The target is an RNA polymerase sigma-70 factor from Odoribacteraceae, or possibly one domain of it. Its binding site is a largely helical surface in the C-terminal half of the sequence, where hydrophobic and charged side chains are interspersed.

Target sequence: MFMSESRGNTCEFERLFKENYSQLYRCAYYYLNDRGASEDVVSDAFEYVWKSYEQSKSVDWVAVLFQQVRHRSINQLRHLKIVEKYVLEIMETDSEIENFSEHEDERLERVQKVINTLSPQTRKVLEGCYFQGKKYIEVGDELGISVNTVKKHIMKVLSLLREEFA

The starting design is a 64-residue, three-helix minibinder: MRRRRRARRLRRFLRVLRILARRNGNGPNSIRYLIRLALLYQAESGIDVPADVITALIRRARAR

Predicted complex (target, then binder):
């Protein structure tokens, strides 16, 4: 019951924030060299600690914060390197794009019709991964399914679209 | 030979997606349009691109 008094936890959490924010930000910035990404990583680390915060006296929450920032920064850097790998296959000098036809709109409507036929779970996977930009593991955790099952849903969407345009 | 042809199609697709993301602004309808276009291209090309790469590319292109 004493732990339900948020004023006590809020005061300790506010102190953690004030005392550590600058160093945590610099840690993230060391890896990411990007102001917005660094702010996001630090914010996510504090959110994790807030959700996990207990009145346990044995937990070094400062150490947890730094571990979270480091792991999140490295993961985001790895994701950026994956994106860069795909981008490296784009020509260095962009020439004029080829004609982009307006009849793509008709085909895009057919894509939407296929999306409208998806099962509720398949649609939630599509929305999470593509429209909300969530990682496969995040969508899987939210839906109570494995990453492999998330991937199977995505492959199902692509399979249905291939049948539609065959 | 298929690998090289597939790589060229992927590069063209990603370039087109980047250009269109920059032109269409930041509205939710333009995101929805670009995602449908990405799904269409993957279906037609037979090339699977991870969803997070597509969304990250769209985000980066629109942030400029």
């Amino acid at each position: 019951m004493f732990m339900s008094e948020s004023r006590g936890n809020t005061c300790e959490f506010e102190r953690l924030f004030k005392e550590n924010y600058s160093q945590l930000y610099r840690c993230a910035y060391y890896y990411l060299n990007d102001r917005g990404a660094s702010e996001d990583v630090v914010s996510d680390a504090f959110e994790y600690v807030w959700k996990s915060y207990e009145q346990s006296k044995s937990v070094d929450w400062v150490a947890v914060l730094f571990q979270q920032v480091r792991h999140r920064s490295i993961n985001q850097l790895r994701h950026l390197k994956i994106v860069e790998k795909y981008v490296l296959e784009i020509m260095e000098t962009d020439s004029e794009i080829e004609n982009f036809s307006e009849h793509e709109d008709e085909r895009l409507e057919r894509v939407q019709k296929v999306i409208n036929t998806l099962s509720p779970q398949t649609r939630k996977v599509l929305e999470g991964c593509y429209f909300q930009g969530k990682k496969y593991i995040e969508v899987g955790d939210e839906l109570g399914i494995s990453v492999n099952t998330v991937k199977k849903h995505i492959m199902k969407v692509l399979s249905l679209l291939r049948e539609e345009f065959a | 030979m298929r690998r090289r042809r597939r790589a060229r199609r992927l590069r063209r697709f990603l370039r087109v997606l980047r250009i269109l993301a920059r032109r269409n602004g930041n509205g939710p309808n333009s995101i929805r349009y670009l995602i449908r276009l990405a799904l269409l291209y993957q279906a037609e090309s037979g090339i699977d691109v991870p969803a997070d790469v597509i969304t990250a590319l769209i985000r980066r292109a629109r942030a400029r």

All structures and effects described here are computed from models of the binding interface, and none is measured. Each variant is made from the incumbent, the best design so far, and compared with it. Residues belong to the binder unless marked as the target's.

## Variant 1

One would expect the I19Y variant to bind about as tightly as the starting design, which remains the incumbent. On helix 1, both isoleucine and tyrosine rest against target I97. The aromatic ring appears to be accommodated without finding an additional partner.

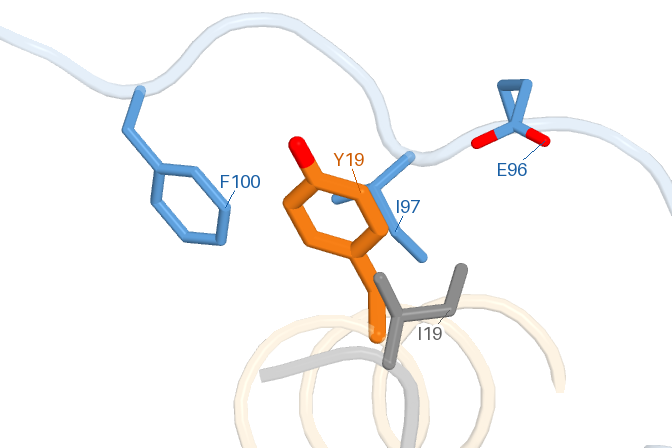
I19Y near target E96, I97 and F100, with the old side chain gray, the new one orange and target residues blue. Only one of the repeated predictions is pictured each time, with dashes for its possible hydrogen bonds; the text counts only contacts that most of the models share.

## Variant 2

The complex bearing Y33R+R60E is likely tighter than the incumbent's, and both substitutions are carried forward. On helix 2, Y33 lies against target L108. Arginine keeps this contact and adds a salt bridge to target D105, as suits a long side chain with a charged tip. On helix 3, R60 only grazes target L80, and E60 has no stable partner. The binder shifts, and L40 loses contact with target L108. The new salt bridge plausibly explains the gain, although the substitutions are not tested separately.

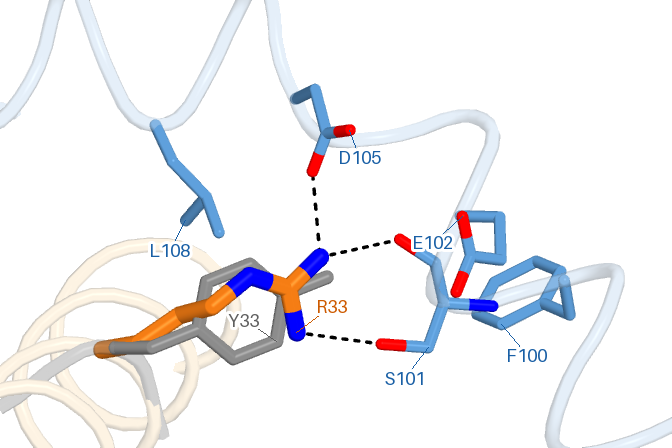
Y33R near target F100, D105 and L108.

## Variant 3

Predicted binding by I19K+R36A+L39M+D52A trails that of the incumbent. On helix 2, R36 hydrogen-bonds to the backbone of target L108 and lies against target V111, whereas alanine retains only glancing contacts. K19 scarcely reaches target I97. M39 keeps leucine's contacts with target L126 and Y130 and adds target L161, while position 52 stays uninvolved.

As the binder moves, Q42, A43 and D48 all lose their hold on target R162. New contacts, including a hydrogen bond from Q42 to target Y130, apparently do not compensate. No single substitution can be blamed.

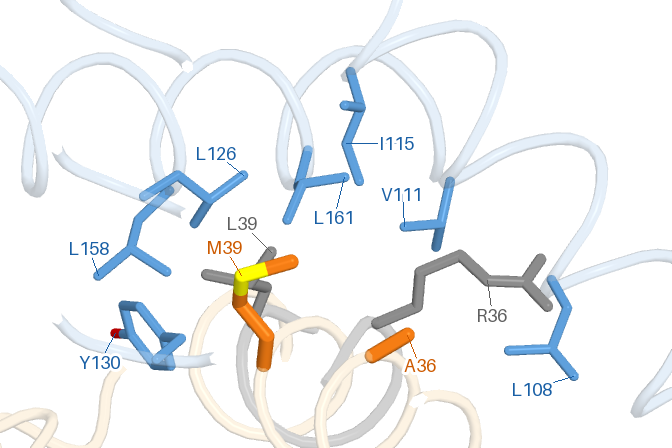
L39M and R36A near target L108, V111, L126, Y130 and L161.

## Variant 4

With R33Q, interaction with the target is predicted to be disfavoured. Glutamine preserves the packing against target L108 but, being neutral, cannot form the salt bridge to target D105. Nearby, R36 trades its hydrogen bond to the target L108 backbone for one to target Q112. This single substitution supports the inference that positive charge at position 33 matters beyond packing alone.

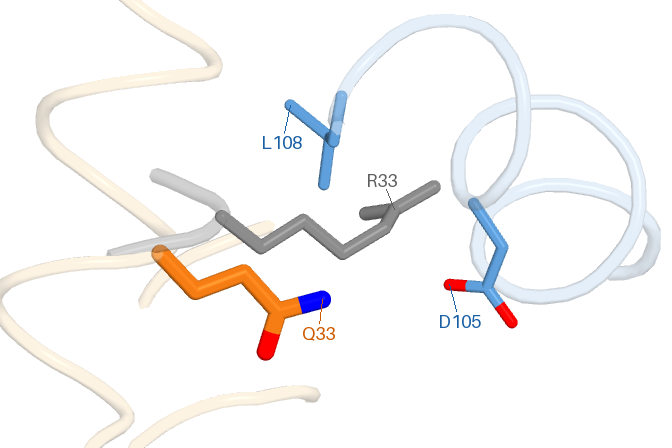
R33Q near target D105 and L108, with the old binder superposed on the new pose.

## Variant 5

For L10A+L37F+A43L+E44A, modelled binding is far weaker than the incumbent's. No reliable binding arrangement emerges, so only the earlier contacts are known. L10 on helix 1 touches target Y86. On helix 2, L37 meets target L108, A43 sits against target L161 and R162, and E44 forms a salt bridge with target R107. Removing that charge pair while enlarging two interface side chains could both weaken and crowd the site, but the effects cannot be separated.

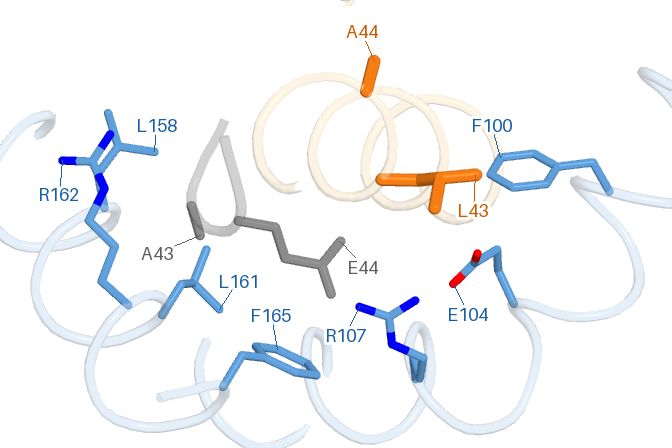
A43L and E44A near target R107, L161, R162 and F165, with the variant superposed on the earlier design's pose.

## Variant 6

When A51P is modelled, the stability of the complex is essentially unaffected, and alanine is retained. Near the start of helix 3, A51 nestles against target C129, Y130 and Y136 and makes a backbone hydrogen bond to the last of these. Proline, which has no amide hydrogen, keeps the packing but loses the bond. The binder shifts and gains helix 1 contacts with target Y86, V87 and I97, which may offset the loss.

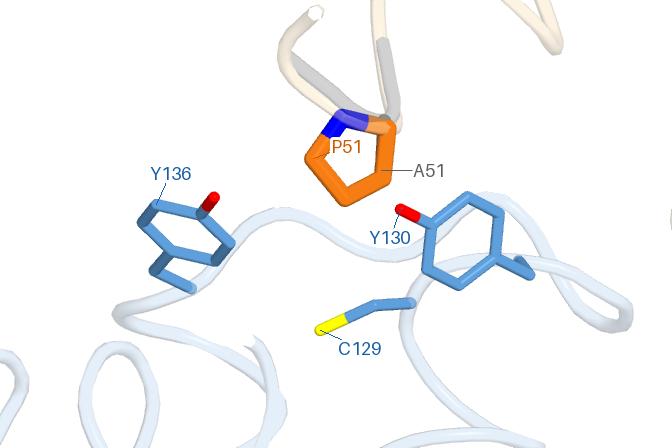
A51P near target C129, Y130 and Y136, with the old binder superposed on the new pose.

## Variant 7

One would expect R11F+R23N+R36Q+A51N to bind more weakly than the incumbent. Q36 keeps target V111 and reaches target F131, but hydrogen-bonds to target Q112 instead of the target L108 backbone. N51 bonds to the backbone of target Y136 yet gives up packing on target C129 and Y130. F11 only brushes target E89, which R11 lay against, and position 23 has no lasting contact either way.

In the shifted complex, Q42, I54 and I58 gain contacts with target Y130 while T55 loses its own. As in variant 3, Q42 and D48 release target R162, which may contribute to both declines.

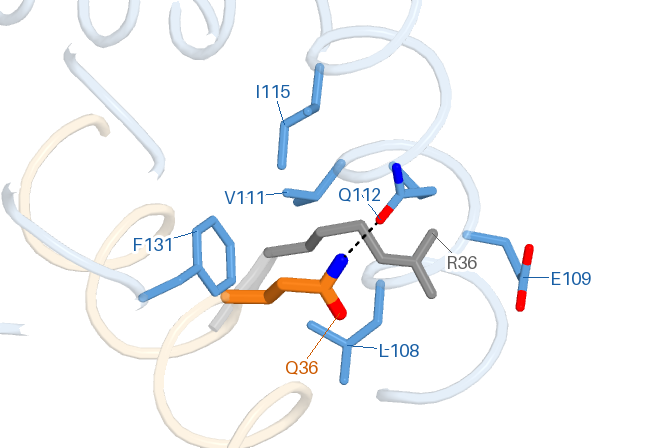
R36Q near target L108, V111, Q112 and F131.

## Variant 8

The complex bearing A51L is likely much looser than the incumbent's. The model cannot place this binder with confidence. Since alanine's methyl group already touches target C129, Y130 and Y136, leucine is probably too large for a niche that accepts the compact proline ring.

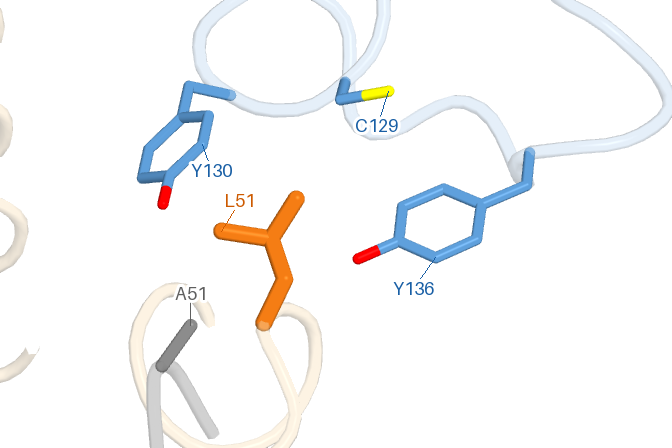
A51L near target C129, Y130 and Y136.

## Variant 9

Predicted binding by R15W+A51V falls below that of the incumbent. On helix 1, R15 lies against target I97, whereas tryptophan meets target I74 in a shifted complex. V51 keeps all three of alanine's packing partners but loses the backbone hydrogen bond to target Y136. Proline loses that bond without a net penalty, so valine's branching or the change at position 15 may be responsible.

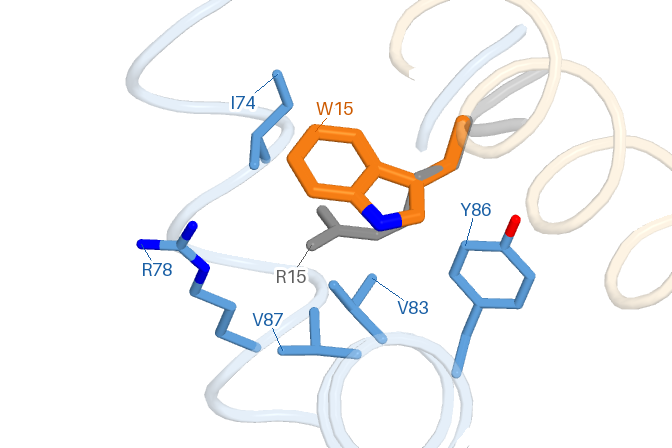
R15W near target I74, R78 and Y86, with the old binder superposed on the new pose.

## Variant 10

With R11K, interaction with the target is expected to be about the same, and arginine stays. Lysine preserves the charge but lacks arginine's contact with target E89, and the binder moves. That helix 1 contact therefore seems dispensable.

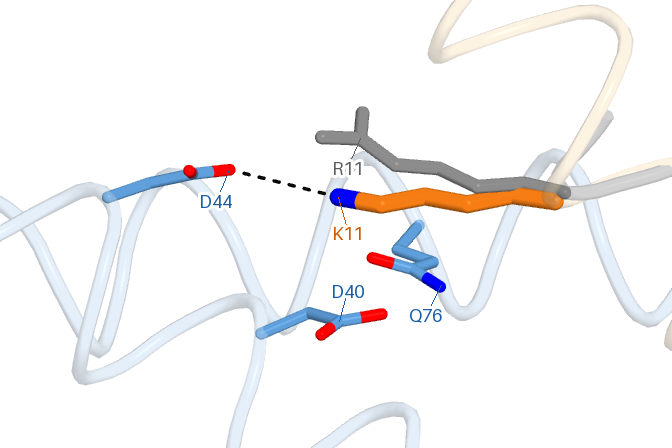
R11K with target D40, D44 and Q76, the old binder being superposed on the new pose.

## Variant 11

For A43E, computed binding is far weaker than the incumbent's. No credible docked arrangement is obtained. Alanine fits against target L161 and R162, and although a neighbouring arginine might seem to invite glutamate, there is probably too little room for a larger, charged group. The result with A43L in variant 5 is consistent with a size limit, though other substitutions accompany it.

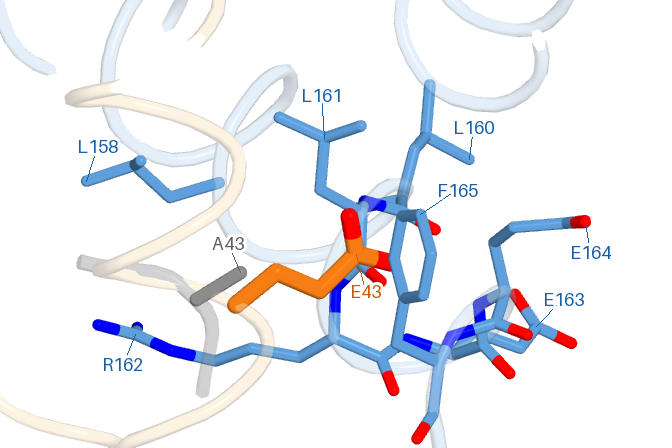
A43E near target L158, L161, R162 and F165, with the variant superposed on the earlier design's pose.

## Variant 12

When R33M+V49T is modelled, the complex is strongly destabilized. Its geometry is too uncertain to assign contacts. Methionine cannot replace the salt bridge from R33 to target D105, while V49, in the loop after helix 2, only skims target Y130 in the incumbent. The direction agrees with R33Q, but the earlier contacts do not explain the larger loss, and V49T may share in it.

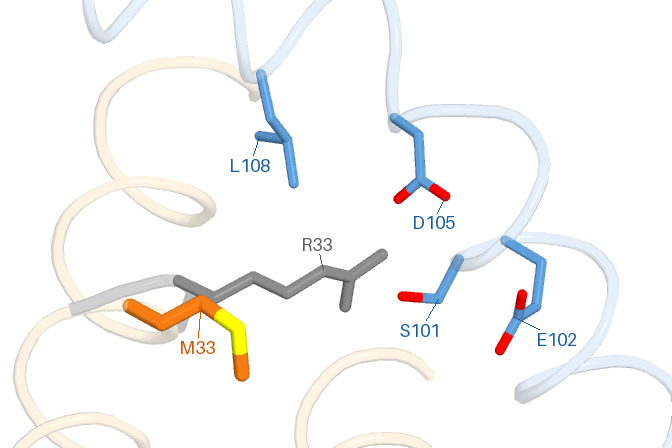
R33M near target D105 and L108, with the variant superposed on the earlier design's pose.

## Variant 13

One would expect L20R to bind more tightly than the incumbent, and it is carried forward. L20 on helix 1 has no persistent partner, whereas arginine reaches target E104 and forms a salt bridge. Two more appear, from R33 to target E104 and from R36 to target E109. The gain probably reflects a better charge match with this acidic stretch of the target.

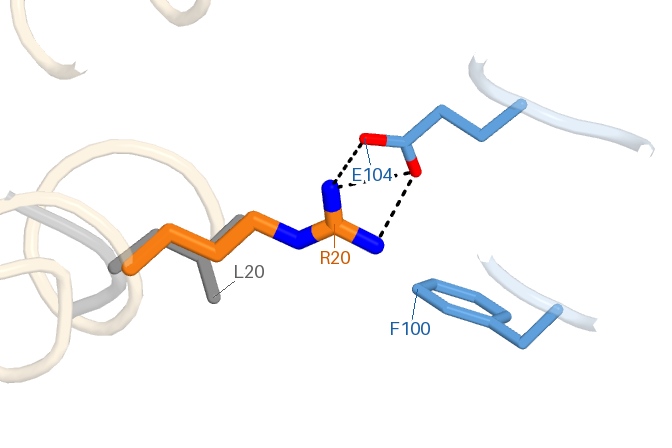
L20R near target F100 and E104, with the old binder superposed on the new pose.

## Variant 14

The complex bearing R5E+L10T+I35V+D48T is likely tighter than the incumbent's, and all four substitutions are kept. In the loop after helix 2, the salt bridge from D48 to target R162 becomes a hydrogen bond from threonine. V35 preserves isoleucine's packing on target Y130 and F131. Positions 5 and 10 have no stable contact before or after.

The binder resettles, so that the I47 backbone bonds to target R162 and E44 meets target F165, while R36 loses its salt bridge to target E109. A closer fit around the loop may outweigh the lost charge pairs, but no substitution can be credited alone.

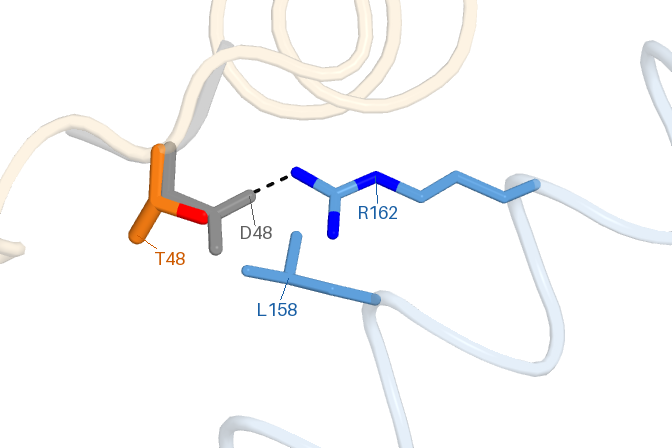
D48T near target L158 and R162, with the old binder superposed on the new pose.

## Variant 15

Predicted binding by R36Y+L37R+L39A+E60Y falls far short of the incumbent's. No dependable complex is found. In the incumbent, R36 bonds to the target L108 backbone, L37 lies against target F100, E104 and L108, and L39 contacts target V111, L126, Y130 and L161, while E60 has no steady partner. Replacing R36, charging one leucine position and truncating the other probably disrupts the central face of helix 2, although their individual costs are unknown.

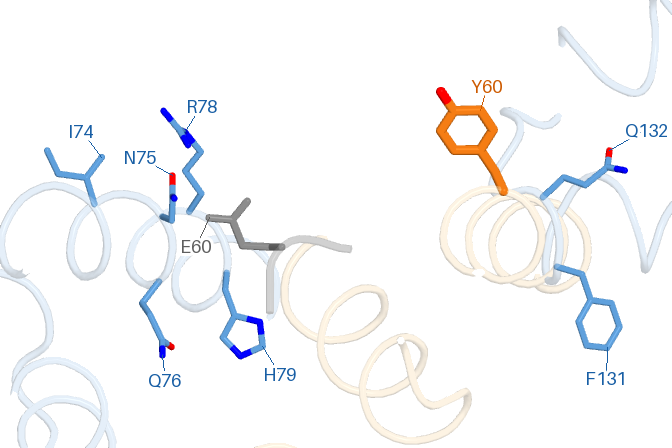
E60Y near target R78, H79 and F131, with the variant superposed on the earlier design's pose.

## Variant 16

With I31H+R62F, interaction with the target is predicted to be disfavoured. On helix 2, histidine gains a contact with target F131 that I31 lacks, and position 62 on helix 3 has no stable partner in either form. The binder shifts, but the contacts do not account for the decline.

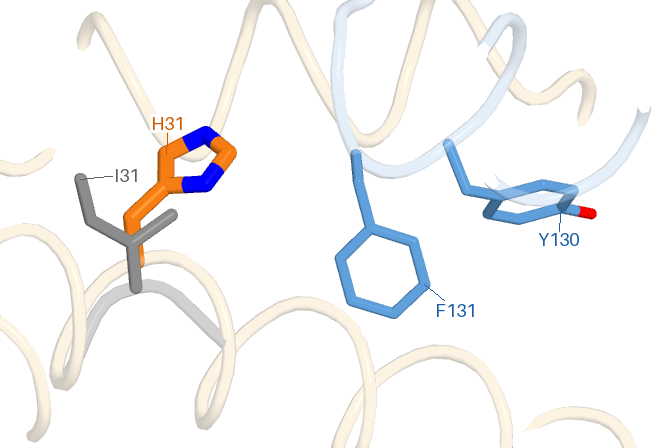
I31H near target Y130 and F131, with the old binder superposed on the new pose.

## Variant 17

For I19Y+G46D, modelled binding is on par with that of the incumbent, which is retained. Y19 rests on target E96 instead of target I97. In the loop, G46 only grazes target R162, whereas aspartate forms a salt bridge with it. The binder moves, however, and E44 loses target F165. The added charge pair brings no evident net benefit, perhaps because target R162 is already well engaged.

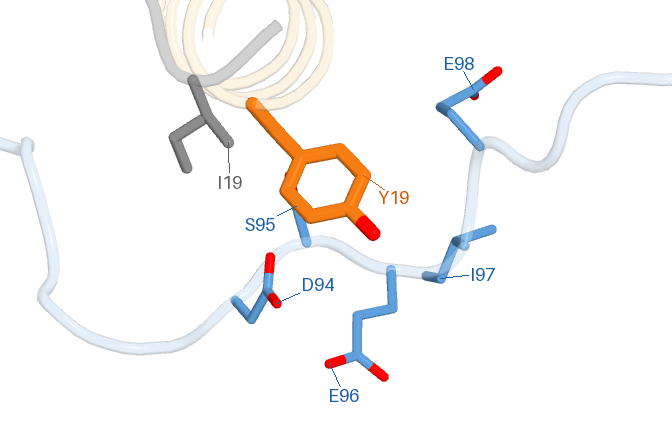
I19Y near target E96 and I97.

## Final design and the target's preferences

The best design overall is variant 14, which carries R5E+L10T+L20R+Y33R+I35V+D48T+R60E. It is predicted to bind far better than the starting design, with a confidently modelled interface.

Final sequence: MRRRERARRTRRFLRVLRIRARRNGNGPNSIRRLVRLALLYQAESGITVPADVITALIREARAR

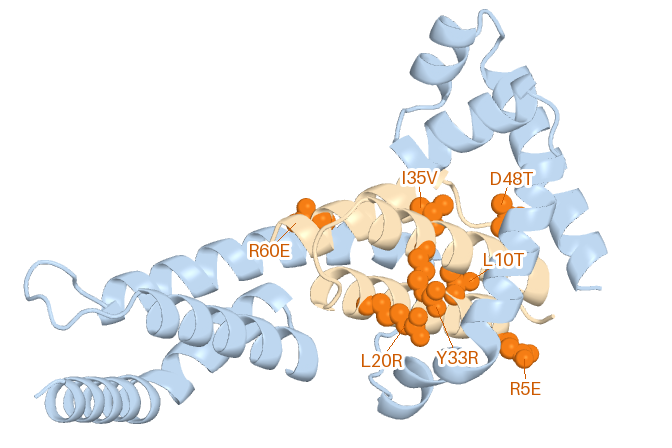
The whole final complex, with the target pale blue, the binder pale orange and side chains that differ from the start as orange spheres.

The predictions favour a hydrophobic face on helix 2. V35 meets target Y130 and F131, L37 meets target F100 and L108, and L39 and L40 together cover target V111, L126, L161 and F165. R36 adds packing and a hydrogen bond to the target L108 backbone. Every variant replacing R36 is predicted to bind less well, though each carries other substitutions.

Around this core, the models favour complementary charge. The clearest cases are arginine at positions 20 and 33, facing target E104 and D105. R12, R32 and E44 also pair with target E96, E127 and R107, respectively. Target R162 is held by hydrogen bonds from T48 and the backbones of Q42 and I47, and a further acidic residue at position 46 shows no clear advantage.

Compact side chains are favoured at positions 43 and 51: alanine at both, with proline tolerated at 51. Positions 11 and 19 accept at least some change, to lysine and tyrosine respectively. The predictions argue against glutamate at 43, leucine at 51, a neutral residue at 33, and combinations that dismantle the helix 2 core or release target R162.